# Fitting a minibinder to microsomal glutathione S-transferase 3

A tyrosine projects from one helix of microsomal glutathione S-transferase 3, offering a ring to pack against and a hydroxyl for hydrogen bonding. Around it lies a largely hydrophobic surface bordered by arginines. The binder is a 91-residue protein with three helices.

Target sequence: MSGSIVSLNLPAEYGYVLMVASSSFFLSFIHGLFTVSARKKSGLAYPVSYADKALADKDPNAYAFNCAQRAHANFTENHTSFLGALLISGLRTPLASASLGAAWVFSRLLYAKMYSAGGPKARTTGILGHYLTAYPLIVMAGYTGWAMTR

Starting binder: RFLGNLSEKELLELAQKAMEAMQDAMKKDGLDPKKVFKALQEFYSEFAKIMDEGYDPDDPDEEEQLDEKLKKVMFKHFAKVFKLARKEAKR

A model of the two together, with the target as the first chain:
Amino acid sequence: MSGSIVSLNLPAEYGYVLMVASSSFFLSFIHGLFTVSARKKSGLAYPVSYADKALADKDPNAYAFNCAQRAHANFTENHTSFLGALLISGLRTPLASASLGAAWVFSRLLYAKMYSAGGPKARTTGILGHYLTAYPLIVMAGYTGWAMTR
Amino acid sequence: RFLGNLSEKELLELAQKAMEAMQDAMKKDGLDPKKVFKALQEFYSEFAKIMDEGYDPDDPDEEEQLDEKLKKVMFKHFAKVFKLARKEAKR
């Protein structure tokens, strides 16, 4: 074995990063439950992904289903980059990263919950939670990797 | 629950405190985070300006357009950070 082994010393606080990451997986499941519930109320059969605009404009249940579907798709689109950035940035700044990640998870939970009630203000909270947390996580994740090469 | 309902002000305060901790970690490594911090401040300023323009939260098309606009702004400022890192690597 060569003498070129890099050791990672993880502080105990990295456990909070892992708990936040785990909760985000559960949140994916919750989005699925909300779409199933909203589809049921809408009466739309599989494999219809979205009610068309004419129906959504006239039927609140079809509109709510479209909102639930869009929320789930948006979560999935952003979850990978969030999770990667969280886990990497947490290697160097675990408490700050876990705090940003918790804000992301809670903003997404509120976002998903409000779609069952058709509440547009929850969408604003989800947008705020994502963009205010994801950028510092991504930047710090890049920094963390760069710092390891020095 | 550790966090209650979040407002824009509370999210900005949380992000600023987290950024201060991250900036301190960079400084402890002997690095000057000034340009990266400036890029992050510019992003938040542009973000706040876009949110002040408003949008109809009941219109999914406006939400999607807002999301695409915010993604472009975020990637613009990320590209700026990448260019700064590349210049430092070249000396």
């Amino acid at each position: 074995m060569s003498g070129s082994i890099v050791s990672l010393n993880l502080p105990a606080e990295y456990g909070y990063v892992l708990m936040v990451a785990s909760s985000s997986f559960f949140l994916s499941f919750i989005h699925g439950l909300f779409t199933v519930s909203a589809r049921k109320k809408s009466g739309l059969a599989y494999p219809v992904s979205y009610a068309d605009k004419a129906l959504a404009d006239k039927d609140p249940n079809a509109y709510a289903f479209n909102c639930a579907q869009r929320a789930h798709a948006n979560f999935t689109e952003n979850h990978t980059s969030f999770l990667g950035a969280l886990l990497i940035s947490g290697l160097r700044t675990p408490l700050a990263s876990a705090s940003l990640g918790a804000a992301w998870v809670f903003s997404r939970l509120l976002y998903a919950k409000m779609y069952s009630a058709g509440g547009p203000k929850a969408r604003t909270t989800g947008i705020l939670g994502h963009y205010l947390t994801a950028y510092p996580l991504i930047v710090m994740a890049g920094y963390t990797g760069w710092a390891m090469t020095r | 629950r550790f966090l209650g309902n979040l407002s824009e002000k509370e999210l900005l305060e949380l992000a600023q405190k987290a950024m201060e901790a991250m900036q301190d970690a960079m400084k402890k490594d002997g690095l000057d985070p000034k340009k990266v911090f400036k890029a992050l401040q510019e992003f938040y300023s542009e973000f706040a300006k876009i949110m002040d323009e408003g949008y109809d939260p009941d219109d999914p098309d406006e939400e999607e357009q807002l999301d695409e606009k915010l993604k472009k702004v975020m990637f613009k400022h990320f590209a700026k950070v990448f260019k700064l890192a590349r210049k430092e690597a070249k000396r």

All structures and binding outcomes here are computed, and none comes from an experiment.

That tyrosine is the target's Tyr131, which the starting binder meets with helices 2 and 3. Helix 1 runs from the target's Leu128 past Leu100 to Arg92 and Tyr143. Every mutation is in the binder, and each mutant is compared with the parent sequence, the best design up to that point.

## Mutant 1

Ala25 to Val and Glu63 to Leu leave predicted affinity about level. In helix 1, valine turns a glancing contact into packing against the target's Arg92 and Thr93. In helix 3, leucine reaches the target's Pro120 but gives up glutamate's hydrogen bond to Tyr111 and salt bridge with Arg123. Gains and losses may cancel, and the parent stays.

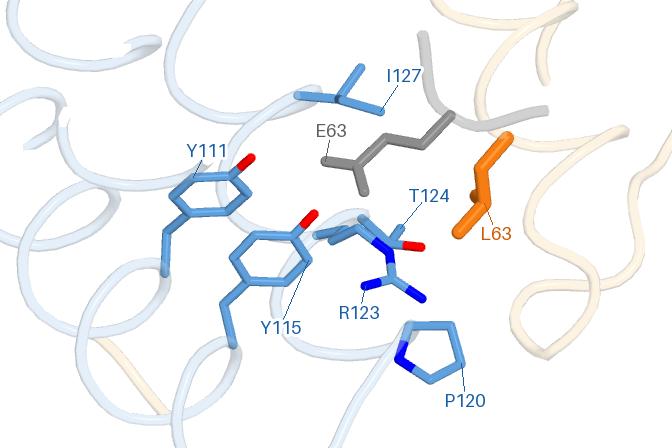
Glu63 to Leu near the target's Tyr111, Pro120 and Arg123, with the old side chain gray, the new one orange and target residues blue. Each close-up shows one of several predicted models, with close polar atoms joined by dashes; a bond that most other predictions lack is treated as absent in the text.

## Mutant 2

With Leu11 to Ile, Asp29 to Arg and Lys71 to Tyr, the mutant underperforms in silico. It has no reliable modelled placement, so only the parent's contacts offer clues. Leu11 rests on the target's Leu128 and Gly129, Asp29 pairs with its Arg92, and Lys71 with its Glu77. Both salt bridges become impossible, and Arg29 could repel Arg92.

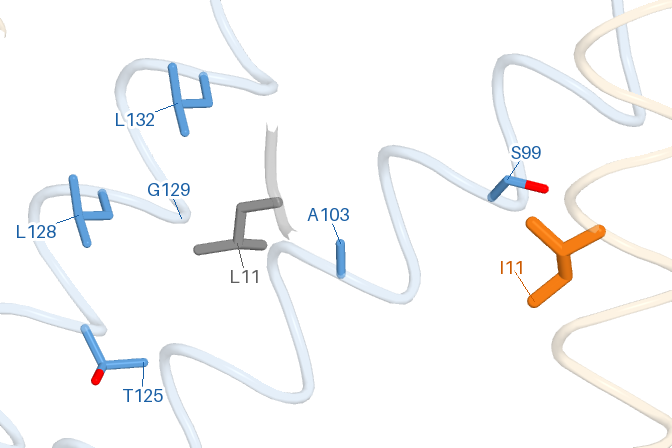
Leu11 to Ile, overlaid on the parent's pose, near the target's Leu128 and Gly129.

## Mutant 3

Ala15 to Asn, Ala18 to Lys and Glu64 to Ile are predicted to destabilize the complex, and the binder's position is again uncertain. Ala18 ordinarily sits against the target's Ala96 and Leu100, where a long, charged lysine would plausibly fit poorly. Asn15 would bring polarity near the target's Leu100 and Leu132, while Ile64 cannot keep the salt bridge with its Arg70.

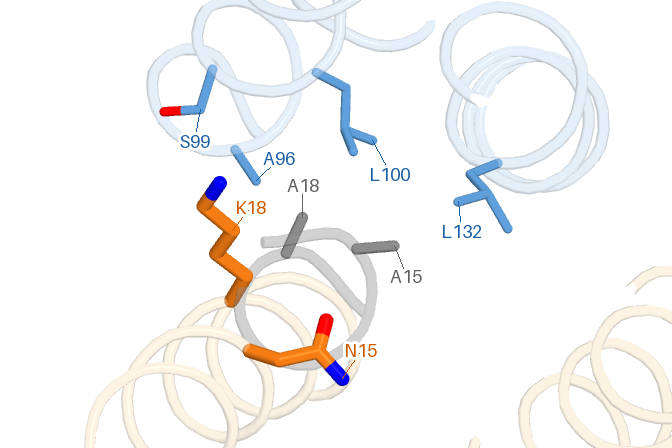
Ala18 to Lys and Ala15 to Asn, overlaid on the parent's pose, beside the target's Ala96, Leu100 and Leu132.

## Mutant 4

Glu63 to Met, Asp67 to Glu and Ala85 to Leu raise predicted affinity, and all three enter the parent sequence. Glu67, one carbon longer than aspartate, still hydrogen-bonds to the target's Tyr131 and now reaches Asn74 and Arg123. That salt bridge may replace the one lost at position 63, where methionine only packs against the arginine. Leu85 engages the target's Tyr143, whereas alanine had no lasting partner.

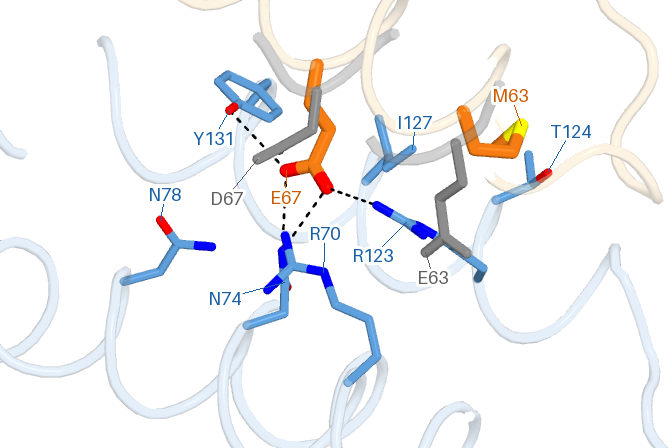
Asp67 to Glu and Glu63 to Met near the target's Asn74, Arg123 and Tyr131.

## Mutant 5

The combination of Asn5 to Gly, Ala15 to Ile and Ala48 to Met outperforms the parent in silico and replaces it. Ile15 settles against the target's Leu100 and Leu132, which alanine only grazed. Filling this hydrophobic gap is the likeliest explanation, though it is not tested alone. Gly5 merely brushes the target's Leu110, and Met48 has no persistent contact.

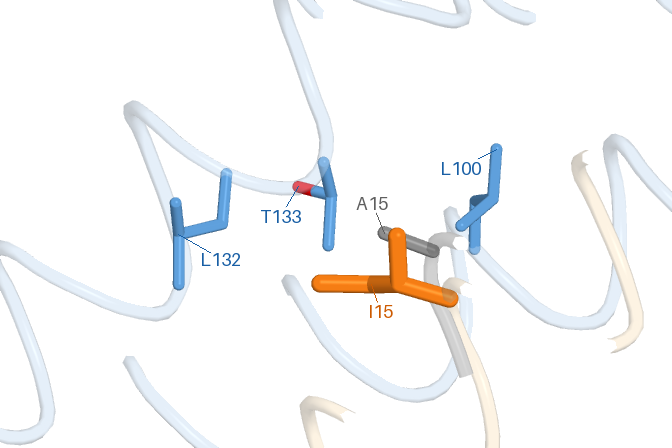
Ala15 to Ile beside the target's Leu100, Leu132 and Thr133.

## Mutant 6

Leu40 to Phe and Phe78 to Met are predicted to stabilize the complex, and both are kept. Phe40, in helix 2, retains the target's Tyr135 but loses Val139. Met78 packs against the target's Tyr135 and Ile138, as phenylalanine did. Neither adds a partner, so the benefit may come from an adjusted fit: the binder's Met19 now meets the target's Pro136, although its Tyr44 loses a hydrogen bond.

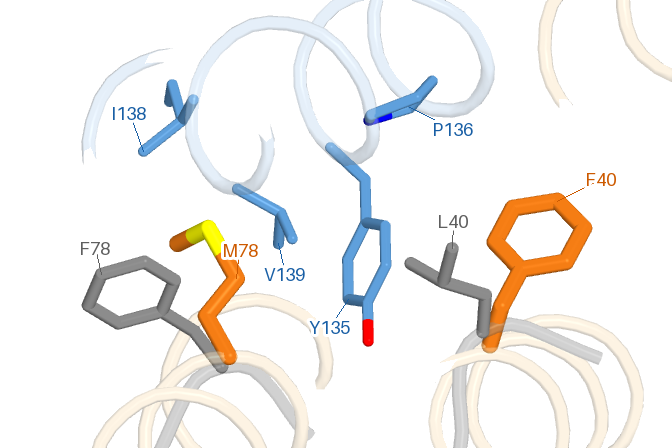
Phe78 to Met and Leu40 to Phe around the target's Tyr135, Ile138 and Val139.

## Mutant 7

After Met63 to Phe, Met74 to Trp and Met78 to Thr, predicted affinity falls. Both aromatics add packing, Phe63 on the target's Tyr111 and Ile127, and Trp74 on its Ala134 and Ile138. The short Thr78, however, scarcely reaches the target's Tyr135 and Ile138, and the binder's Glu67 loses a salt bridge it has by now formed with Arg70. More contact does not guarantee a better fit.

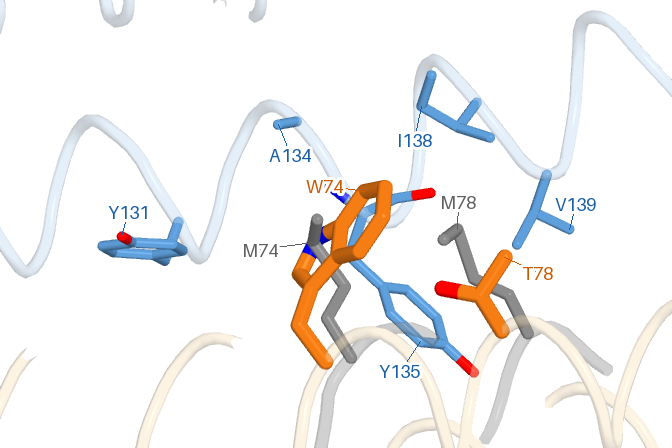
Met74 to Trp and Met78 to Thr along the target's Tyr131, Tyr135 and Ile138.

## Mutant 8

A mutant carrying Ala25 to Met, Phe40 to Leu and Met74 to Gln scores below the parent in silico. Met25 packs against the target's Arg92 and Thr93, and Leu40 regains its Val139. Gln74 keeps methionine's partners, the target's Tyr131 and Tyr135, but a polar amide may suit those rings less well. The start of helix 1 also loses contact with the target's Leu128 and Gly129.

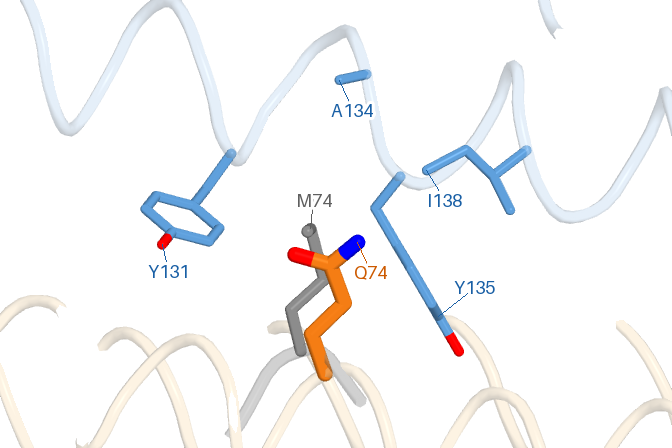
Met74 to Gln beside the target's Tyr131 and Tyr135.

## Mutant 9

Leu14 to Met, Glu67 to Lys and Glu88 to Tyr send predicted affinity sharply down, leaving no dependable model of the complex. In the parent, Leu14 lies on the target's Ser99, Leu100 and Ala103, and Glu88 on its Trp146. Glu67 bonds with the target's Arg70 and Asn74. Putting a positive charge beside that arginine is the main suspect.

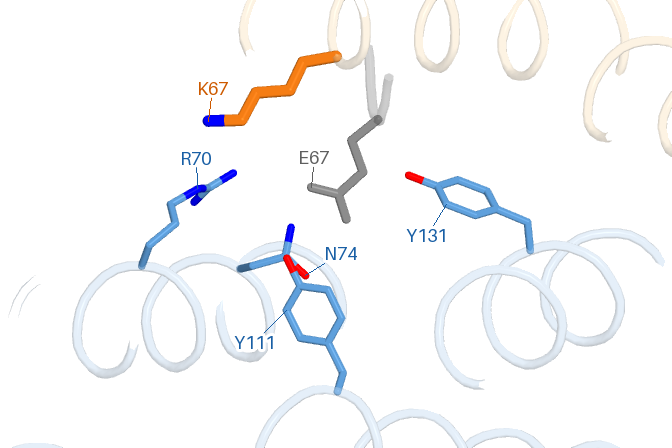
Glu67 to Lys, overlaid on the parent's pose, near the target's Arg70, Asn74 and Tyr131.

## Mutant 10

Phe2 to Tyr, Glu64 to Phe and Leu66 to Ile make little predicted difference and are not kept. Positions 2 and 66 lose only faint contacts, with the target's Phe106 and Ile127. The binder's salt bridges from positions 64 and 67 to the target's Arg70 both vanish, while Glu67 gains a hydrogen bond to Tyr131. Those bridges therefore seem dispensable when other polar contacts remain.

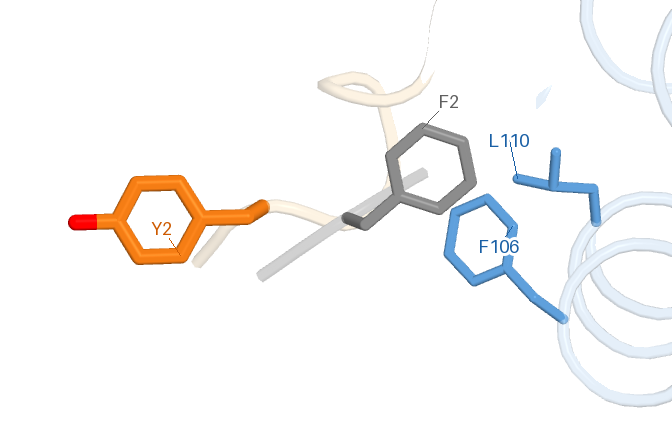
Phe2 to Tyr near the target's Phe106 and Leu110.

## Mutant 11

Met22 to Leu with Pro60 to Asp scores level with the parent in silico, so the parent stands. Leu22 keeps the target's Met140 and gains Tyr143, but leaves Thr93, Ala96 and Leu100. Asp60, in helix 3, adds hydrogen bonds to the target's Tyr63 and Tyr115, where proline had no stable partner. These may be offset by lost packing along helix 1.

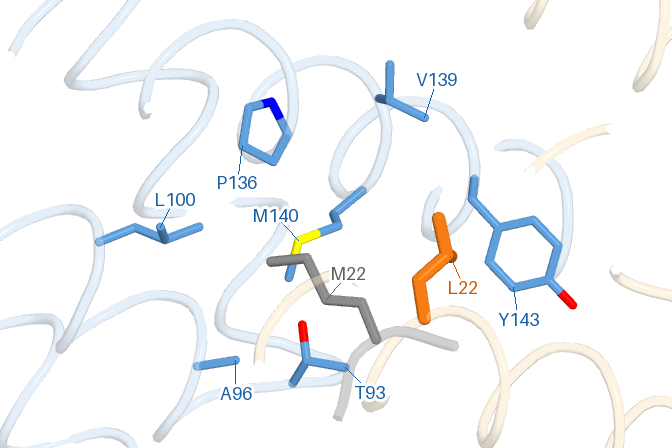
Met22 to Leu among the target's Thr93, Leu100, Met140 and Tyr143.

## Mutant 12

Pairing Met22 to Leu with Tyr44 to Phe also leaves predicted affinity essentially unchanged, and neither is adopted. Leu22 makes the same exchange of partners. Phe44 keeps the target's Leu132 and adds Pro136. Tyrosine's hydroxyl forms no hydrogen bond to the target in this parent, which may explain why its removal is tolerated.

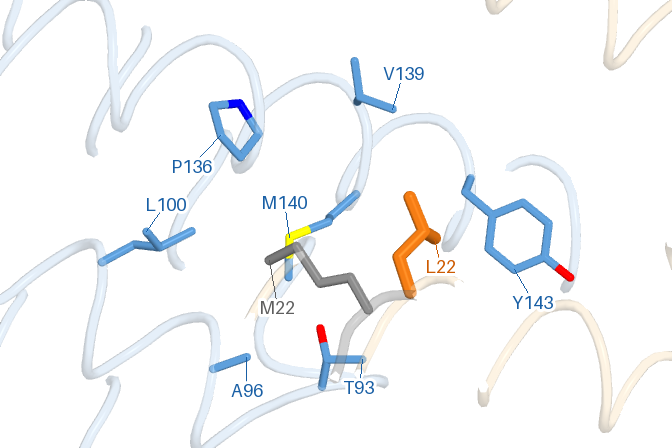
Met22 to Leu near the target's Pro136, Met140 and Tyr143.

## Mutant 13

Ile15 to Thr, Ala25 to Phe and Phe82 to Met are predicted to destabilize the complex severely. Thr15 loses isoleucine's packing on the target's Leu132 and Thr133, and Met82 only skims its Gly142, where phenylalanine rested. Phe25 gains packing on the target's Arg92, Thr93 and Tyr143, but its bulk may displace helix 1, since the binder's Leu14, Ala18 and Met19 each lose a contact.

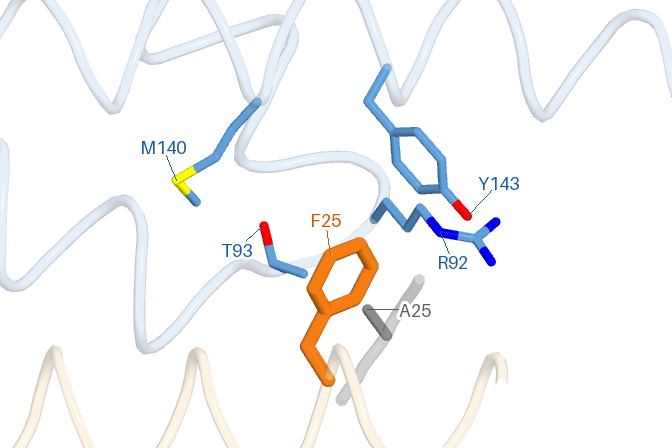
Ala25 to Phe against the target's Arg92, Thr93 and Tyr143.

## Mutant 14

With Tyr55 to Gln and Glu67 to Phe, the design scores far below the parent in silico. In the loop before helix 3, Gln55 loses tyrosine's hydrogen bond to the target's Thr124 and its packing on Ile127. Phe67 meets the target's Ile127 but cannot reproduce glutamate's bonds to Arg70 and Asn74. The binder shifts position, suggesting that one or both original residues help anchor it.

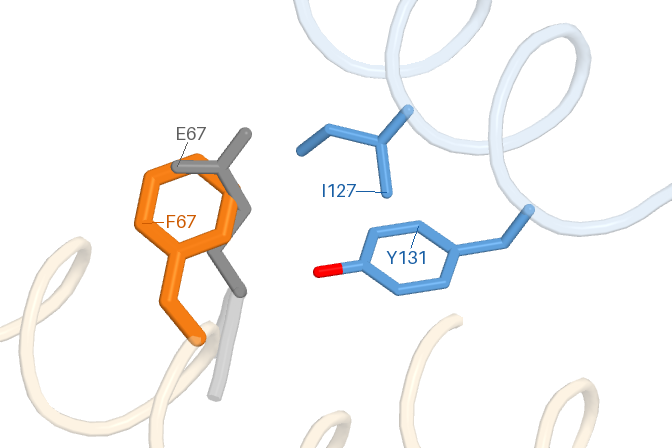
Glu67 to Phe near the target's Ile127 and Tyr131, with the parent binder overlaid on the new pose.

## Mutant 15

For Gln16 to Asp, Met22 to His and Lys71 to Asp, predicted affinity rises, and all three carry forward. His22 gives up the target's Ala96 and Leu100 but still packs on Thr93 and Met140, and now hydrogen-bonds to Thr93. Asp71 keeps lysine's packing on the target's Tyr131 and adds a hydrogen bond to it. Position 16 has no steady partner before or after, so polar pairing without loss of all packing is the likely benefit.

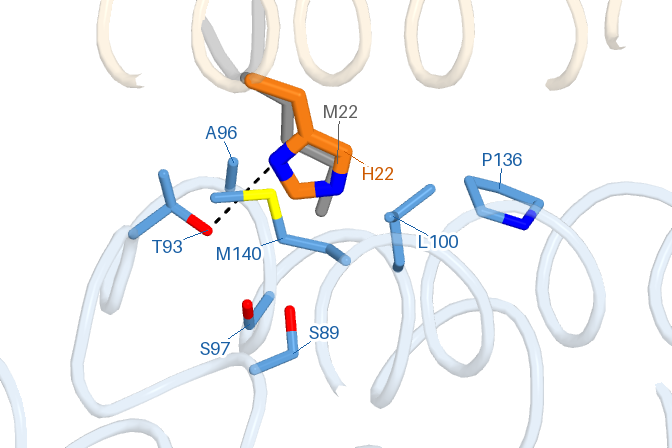
Met22 to His among the target's Thr93, Ala96, Leu100 and Met140.

## What the target favors

Mutant 15 is the best design overall. It far outperforms the starting binder in silico, and its interface is predicted with confidence.

Final binder: RFLGGLSEKELLELIDKAMEAHQDAMKKDGLDPKKVFKAFQEFYSEFMKIMDEGYDPDDPDEMEQLEEKLDKVMFKHMAKVFKLLRKEAKR

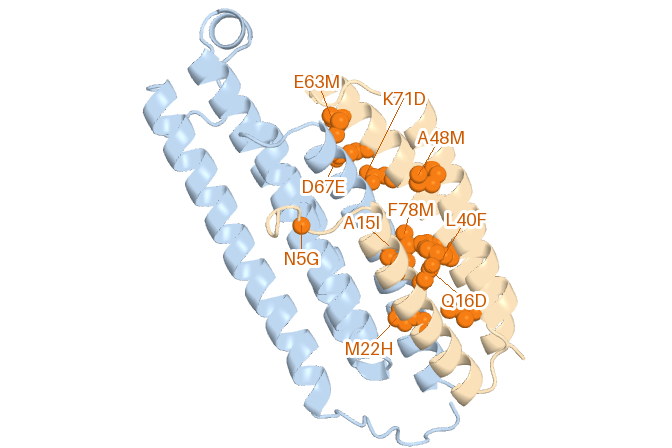
The whole final complex, with the target pale blue, the binder pale orange and side chains that differ from the start as orange spheres.

Because mutations come in groups, preferences at single positions remain inferences. In helix 1, the predictions favor Leu11, Leu14, Ile15 and a small Ala18 against the target's Leu128, Leu100, Leu132 and Ala96. Position 22 tolerates leucine, but the best design has histidine bonded to the target's Thr93. Asp29 complements its Arg92 and Tyr143.

The target's Tyr131 and Tyr135 appear to want a hydrophobic cover, supplied by the binder's Phe40, Phe43, Phe47, Met74 and Met78, with acidic Glu67 and Asp71 providing hydrogen bonds alongside. At the ends of the site, the binder's Tyr55 bonds to the target's Thr124, while its Phe82 and Leu85 cover Gly142, Tyr143 and Trp146.

The predictions argue against positive charge at binder positions 18, 29 and 67, and against replacing Tyr55 and Glu67 together. They also disfavor small polar side chains at 15 and 78, glutamine or tryptophan at 74, and anything as large as methionine or phenylalanine at 25.